Mutations in a helical minibinder against an Actinoallomurus FxLYD domain-containing protein

A valine on a loop of the target, the FxLYD domain-containing protein from Actinoallomurus, sits where the second and third helices of a 77-residue minibinder come together. From there the site extends across a face of beta strands that mixes nonpolar and polar side chains. All structures and binding outcomes described here are computed predictions, and none is a measurement.

Target sequence: MRRALILAATAGLLAGCGGQHRGSAAGPPEKDVRLTSCVLSRKLHAGVVHGVITNTAGRAAGYVVQIDIIDGGGNPVDTALHAETEVAPGANVKFSASGVQTYNGKITCRVASVQRTPR

Starting binder sequence: ENKLKKFLELLEEFKKIFKKKSKDLYRLFLRIEKIFLNEVKRIRKRYPKKEEEYNEKLIKLFKIYREFLKTIFKIAQ

The valine is target V100, and it meets binder I43, K57, K60 and L61. Binder helix 2 also crosses target Q66 and T79, while helix 3 runs over target L81, V64 and A83 toward T85. Below, target residues are labelled as such, and all others belong to the binder. Each variant is built on and compared with the current lead, initially the starting design.

L28Q/Y65R replaces a leucine that rests against target V64 and Q115 and a tyrosine that covers target L81. The modelled interaction gets much weaker, and the binder cannot be placed reliably. Putting polar groups on nonpolar surface is the likely cost, though the two mutations cannot be separated.

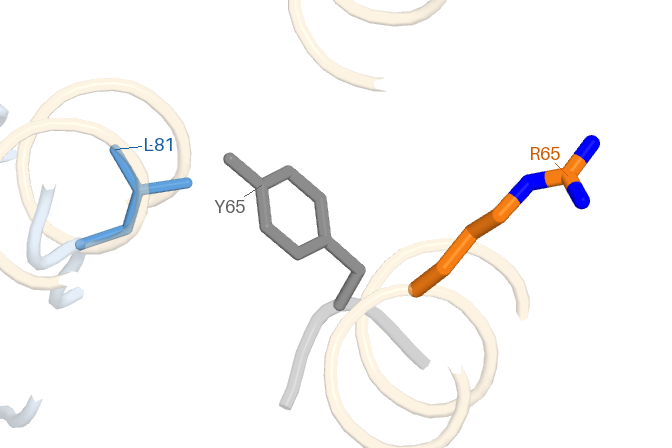
Y65R, overlaid on the earlier pose beside target L81, with the old side chain gray, the new one orange and the target blue. These views use one predicted model apiece and draw its polar contacts as dashes; the description keeps to bonds found in a majority of the models.

I35R/L61N changes an isoleucine lying over target Q66 and T79 and the leucine against target V100. The result is a far weaker modelled interaction with no dependable pose. Arginine may be too long and charged for its place, and asparagine is probably a poor partner for valine.

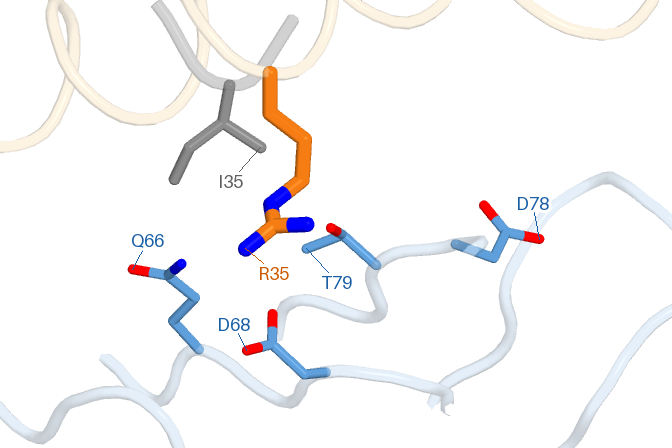
I35R, overlaid on the earlier pose, with target Q66, D68, D78 and T79.

R27K/Y65Q alters an arginine with no lasting target contact and the tyrosine on target L81. The modelled interaction weakens. K27 also stays off the target, Q65 only grazes target L81, and I35 now reaches that leucine. Loss of the aromatic cover is the likelier cause, consistent with the earlier variant containing Y65R.

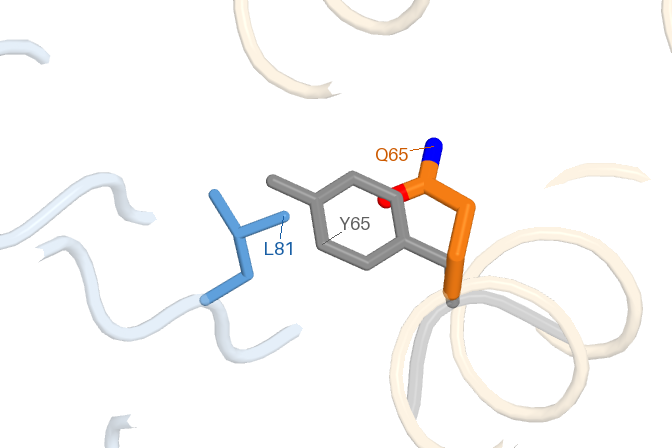
Y65Q beside target L81.

I35D/F68W exchanges the isoleucine over target Q66 and T79 and a phenylalanine seated among target V64, L81, H82 and A83. Predicted binding is much weaker, and no trustworthy arrangement emerges. Aspartate may be repelled by nearby target D78, or tryptophan may be too large for the seat.

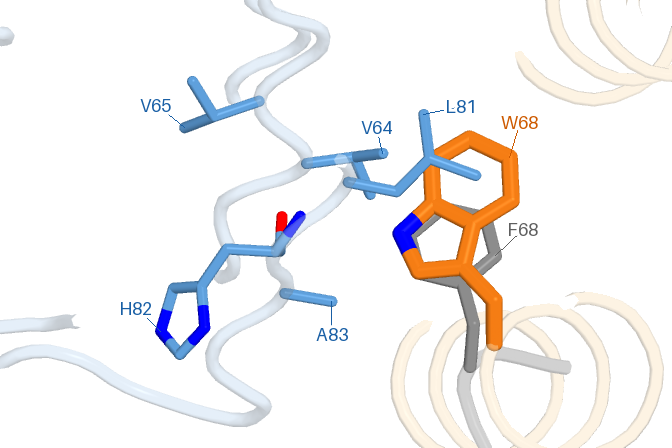
F68W with target V64, L81, H82 and A83.

K20A/I72V removes a helix 1 lysine that makes no regular contact and shortens an isoleucine touching target V64. The modelled interaction gets stronger, and this variant becomes the current lead. A20 stays off the target, V72 still meets target V64, and I75 gains target G62. The smaller valine may let the end of helix 3 settle closer, although K20A could contribute by favoring helix formation.

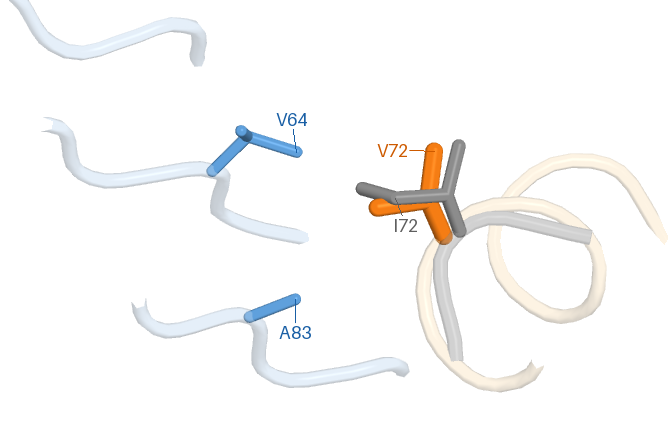
I72V with target V64 and A83.

R42T/I43T changes neighbors in helix 2. R42 lies against target V77 and hydrogen bonds to target T79 and the target P76 backbone, while I43 touches target V100. The modelled interaction holds about level, and the lead is kept. Both threonines reach target Q101, T43 through a hydrogen bond, and K57 adds contacts with target H45 and V100. These gains may offset the losses, which include the bond from E39 to target T79.

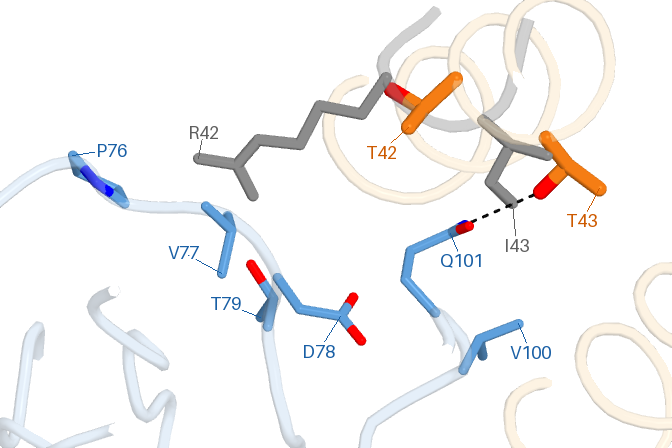
R42T/I43T with target P76, V77, T79, V100 and Q101.

R31N/I75V replaces an arginine hydrogen bonded to target S113 and an isoleucine nestled among target G62, E84, T85 and T117. A weaker modelled interaction follows. N31 merely brushes target Q66, and V75 retains only target T85 and a backbone hydrogen bond to target R119. The shorter reach of either side chain could be responsible.

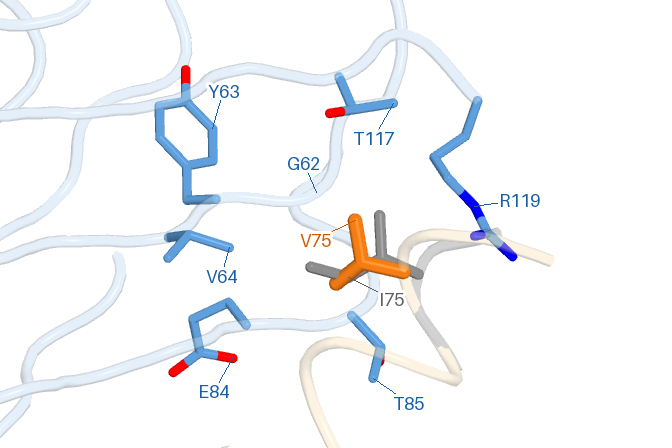
I75V with target G62, E84, T85, T117 and R119.

K60F/I75S changes the same isoleucine along with a lysine that lies on target V100 and bonds to the target L44 backbone. Predicted binding is essentially unchanged, so neither mutation is kept. S75 loses the same contacts as valine did, while F60 covers target L44 and V100 and K57 gains contacts nearby. The added nonpolar contact may compensate for the serine, or a small residue at position 75 may simply cost little.

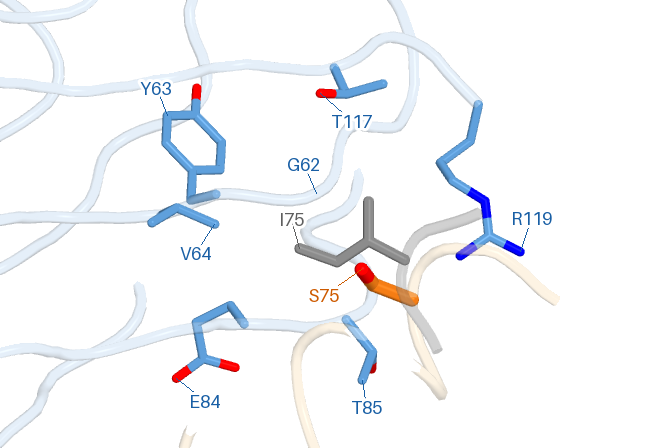
I75S with target G62, E84, T85, T117 and R119.

L28K/I75D puts charges in place of the leucine on target V64 and Q115 and the isoleucine beside target G62 and E84. The modelled interaction becomes much weaker. K28 keeps its neighbors and hydrogen bonds to target T117, and D75 forms a salt bridge with target R119, but V72 and K74 lose target V64 and T85, respectively. The new polar bonds probably do not repay the cost of drawing charged groups out of water.

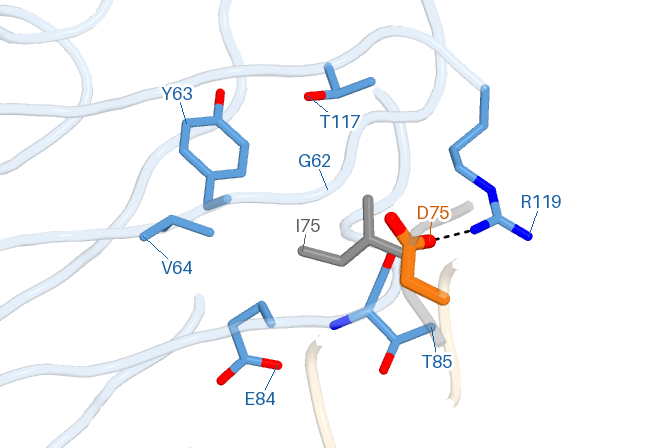
I75D with target V64, E84, T85, T117 and R119.

L28N/I75K substitutes the same leucine and isoleucine, which together span target V64, Q115 and T117. Again the modelled interaction is far weaker, this time without a reliable pose. Both signs of charge at position 75 have now accompanied a large loss, but each came with a polar residue at position 28, which may itself explain much of it.

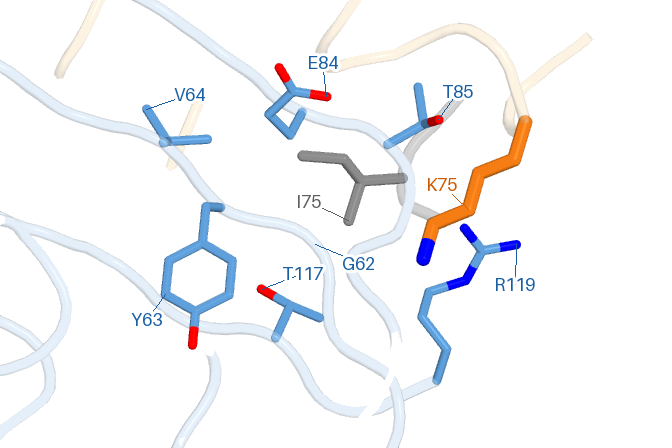
I75K, overlaid on the earlier pose, with target G62, E84, T85 and R119.

L61K/I75L changes the leucine against target V100 and reshapes the side chain among target G62, E84, T85 and T117. The modelled interaction weakens sharply, and the binder shifts. K61 bonds to the backbones of target L44 and V100, L75 loses target E84 and T117, and L28 moves from target V64 to target L81. The lysine, as the more drastic change, plausibly displaces the binder as its charge finds polar partners, though L75 may contribute.

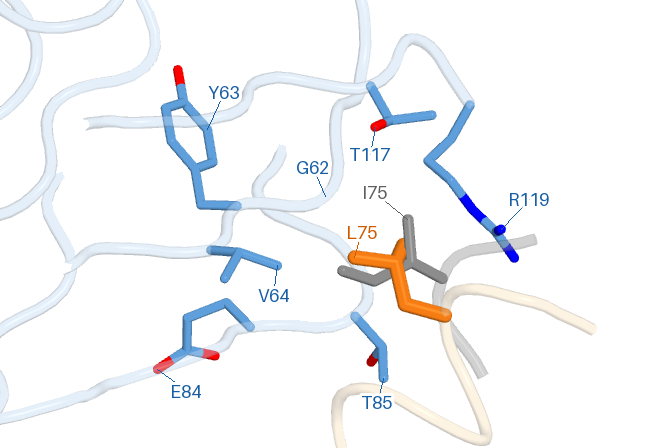
I75L with target G62, E84, T85, T117 and R119.

Y26E/A76F changes a helix 2 tyrosine and an alanine at the end of helix 3, neither in sustained contact with the target. The modelled interaction strengthens, making this variant the current lead. F76 now lies against target T117 and R46 against target Q101, while E26 remains outside the interface. The ring probably extends the covered surface, although its effect is not isolated from that of Y26E.

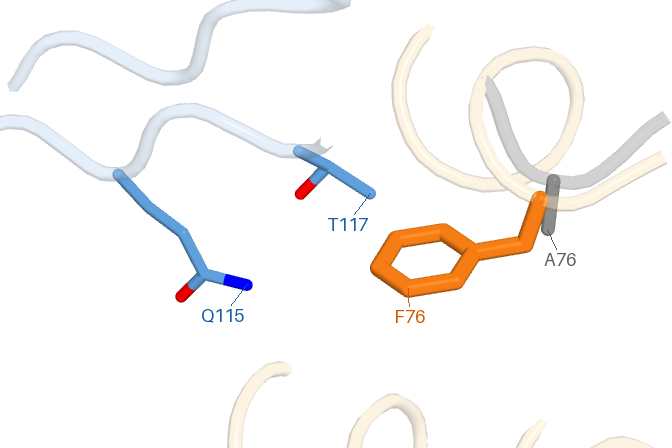
A76F with target Q115 and T117.

K57R/F62Y alters a lysine bonded to the target V100 backbone and a phenylalanine outside the interface. The modelled interaction gets weaker. R57 keeps that bond and adds one to the target H45 backbone, Y62 stays clear of the target, and R42 loses its bond to target T79. These contacts do not readily explain the decline.

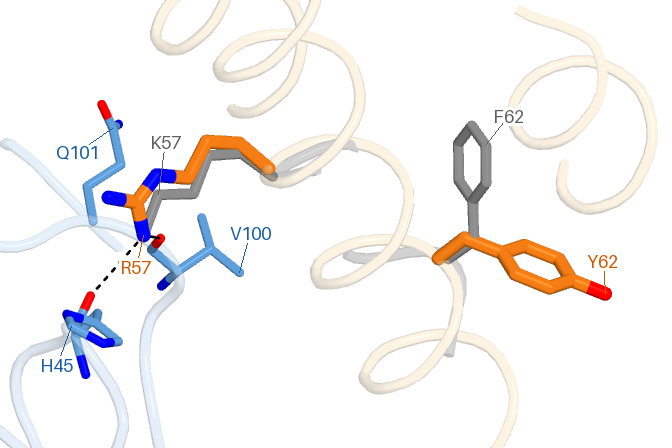
K57R/F62Y with target H45, V100 and Q101.

K23E/L28M reverses a charge away from the interface and replaces the leucine that, in this lead, touches target Q115. The modelled interaction is about as strong as before, and the lead stands. E23 makes no stable contact, and M28 meets target V64 and Q115. Methionine presumably preserves the nonpolar character that glutamine, lysine and asparagine lack.

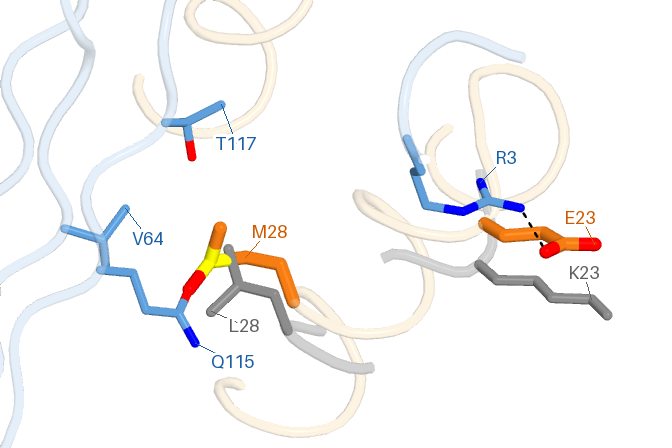
K23E/L28M with target V64, Q115 and T117.

R31I/K57R replaces an arginine that now only skims target Q115 and the lysine bonded to target V100. There is no appreciable change in predicted binding, and the variant is set aside. I31 has no persistent contact, and R57 again bonds to the backbones of target H45 and V100. This points to F62Y as the source of the earlier decline, unless R31I masks a cost of K57R.

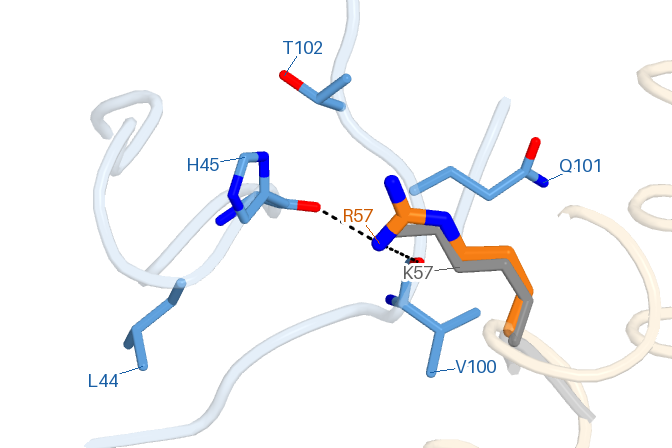
K57R with target L44, H45, V100, Q101 and T102.

K23E/R31F changes the noncontacting lysine and the arginine at the edge of target Q115. The modelled interaction stays much the same, as does the lead. E23 remains off the target, F31 lightly touches target Q66 and S113, and L28 and R46 lose target Q115 and Q101, respectively. Position 31 appears peripheral enough to do without its positive charge.

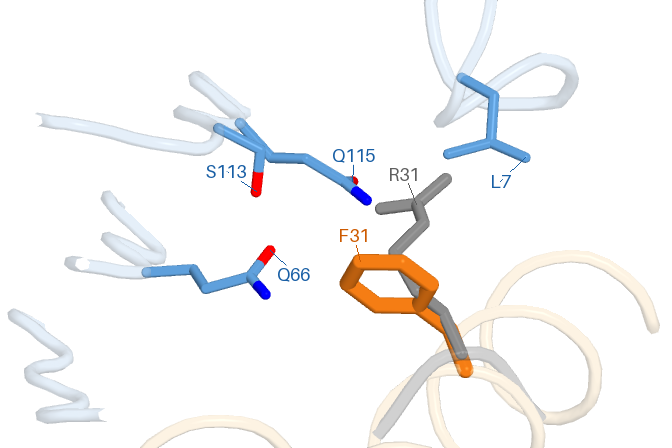
R31F with target Q66, S113 and Q115.

R31E/Q77R replaces that arginine near target Q115 and the terminal glutamine, which grazes target R119. This pair weakens the modelled interaction. Neither new residue holds a contact, and R46 no longer lies against target Q101. Repulsion between R77 and target R119 is possible, but the contacts leave the cause open.

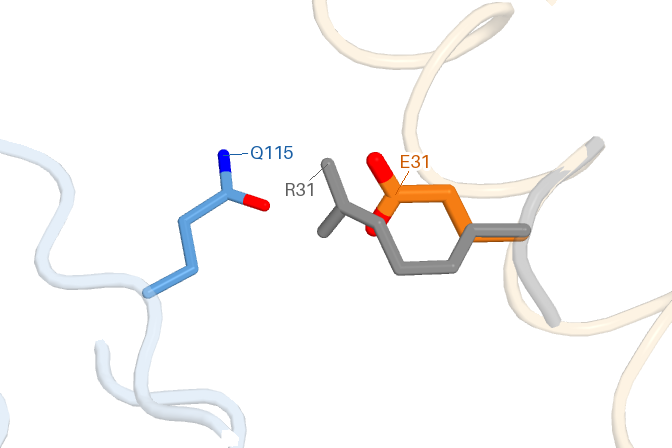
R31E beside target Q115.

I43K/K74Y exchanges the isoleucine on target V100 and a lysine lying along target T85. The modelled interaction comes out much weaker. K43 touches target V100 and Q101 and forms a salt bridge with target D78, yet K57 and K60 lose their bonds to the target backbone at V100 and L44. Y74 gives up target T85 and scarcely reaches target R119. Since threonine was tolerated at position 43, lysine's length or charge may be the disturbance, and the lost contact at position 74 may add to it.

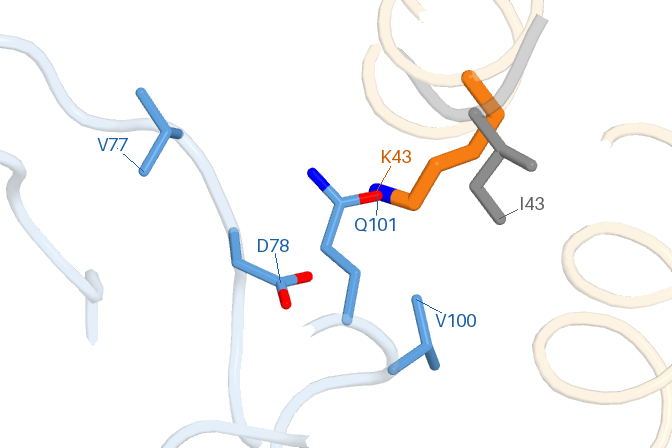
I43K with target V77, D78, V100 and Q101.

The best design overall carries K20A/Y26E/I72V/A76F. Its modelled interaction is much stronger than that of the starting design, and its interface is predicted with confidence.

Final binder sequence: ENKLKKFLELLEEFKKIFKAKSKDLERLFLRIEKIFLNEVKRIRKRYPKKEEEYNEKLIKLFKIYREFLKTVFKIFQ

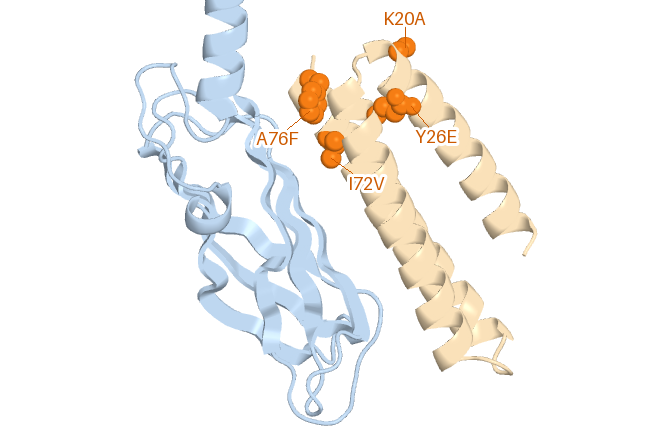
The whole final complex, with the target pale blue, the binder pale orange and the side chains of K20A/Y26E/I72V/A76F as orange spheres.

The predictions favor a largely nonpolar face on helix 3: L61 on target V100, aromatic Y65 and F68 over the strand surface around target L81, and I75 between target G62 and T85. Valine at position 72 and phenylalanine at position 76, which reaches target T117, each accompany a predicted gain. On helix 2, the predictions favor leucine or methionine at position 28, isoleucine at 35 and an uncharged residue at 43. R42, R46, K57 and K60 border this face with hydrogen bonds to the target backbone, although positions 42 and 60, like 31, accept some substitutions. Because every variant pairs two mutations, these preferences remain inferences.

The changes to avoid are polar or charged side chains at positions 28, 35, 61 and 65, and probably charges at 43 and 75. In these models, a new salt bridge or hydrogen bond does not rescue a variant that puts charge into the nonpolar face.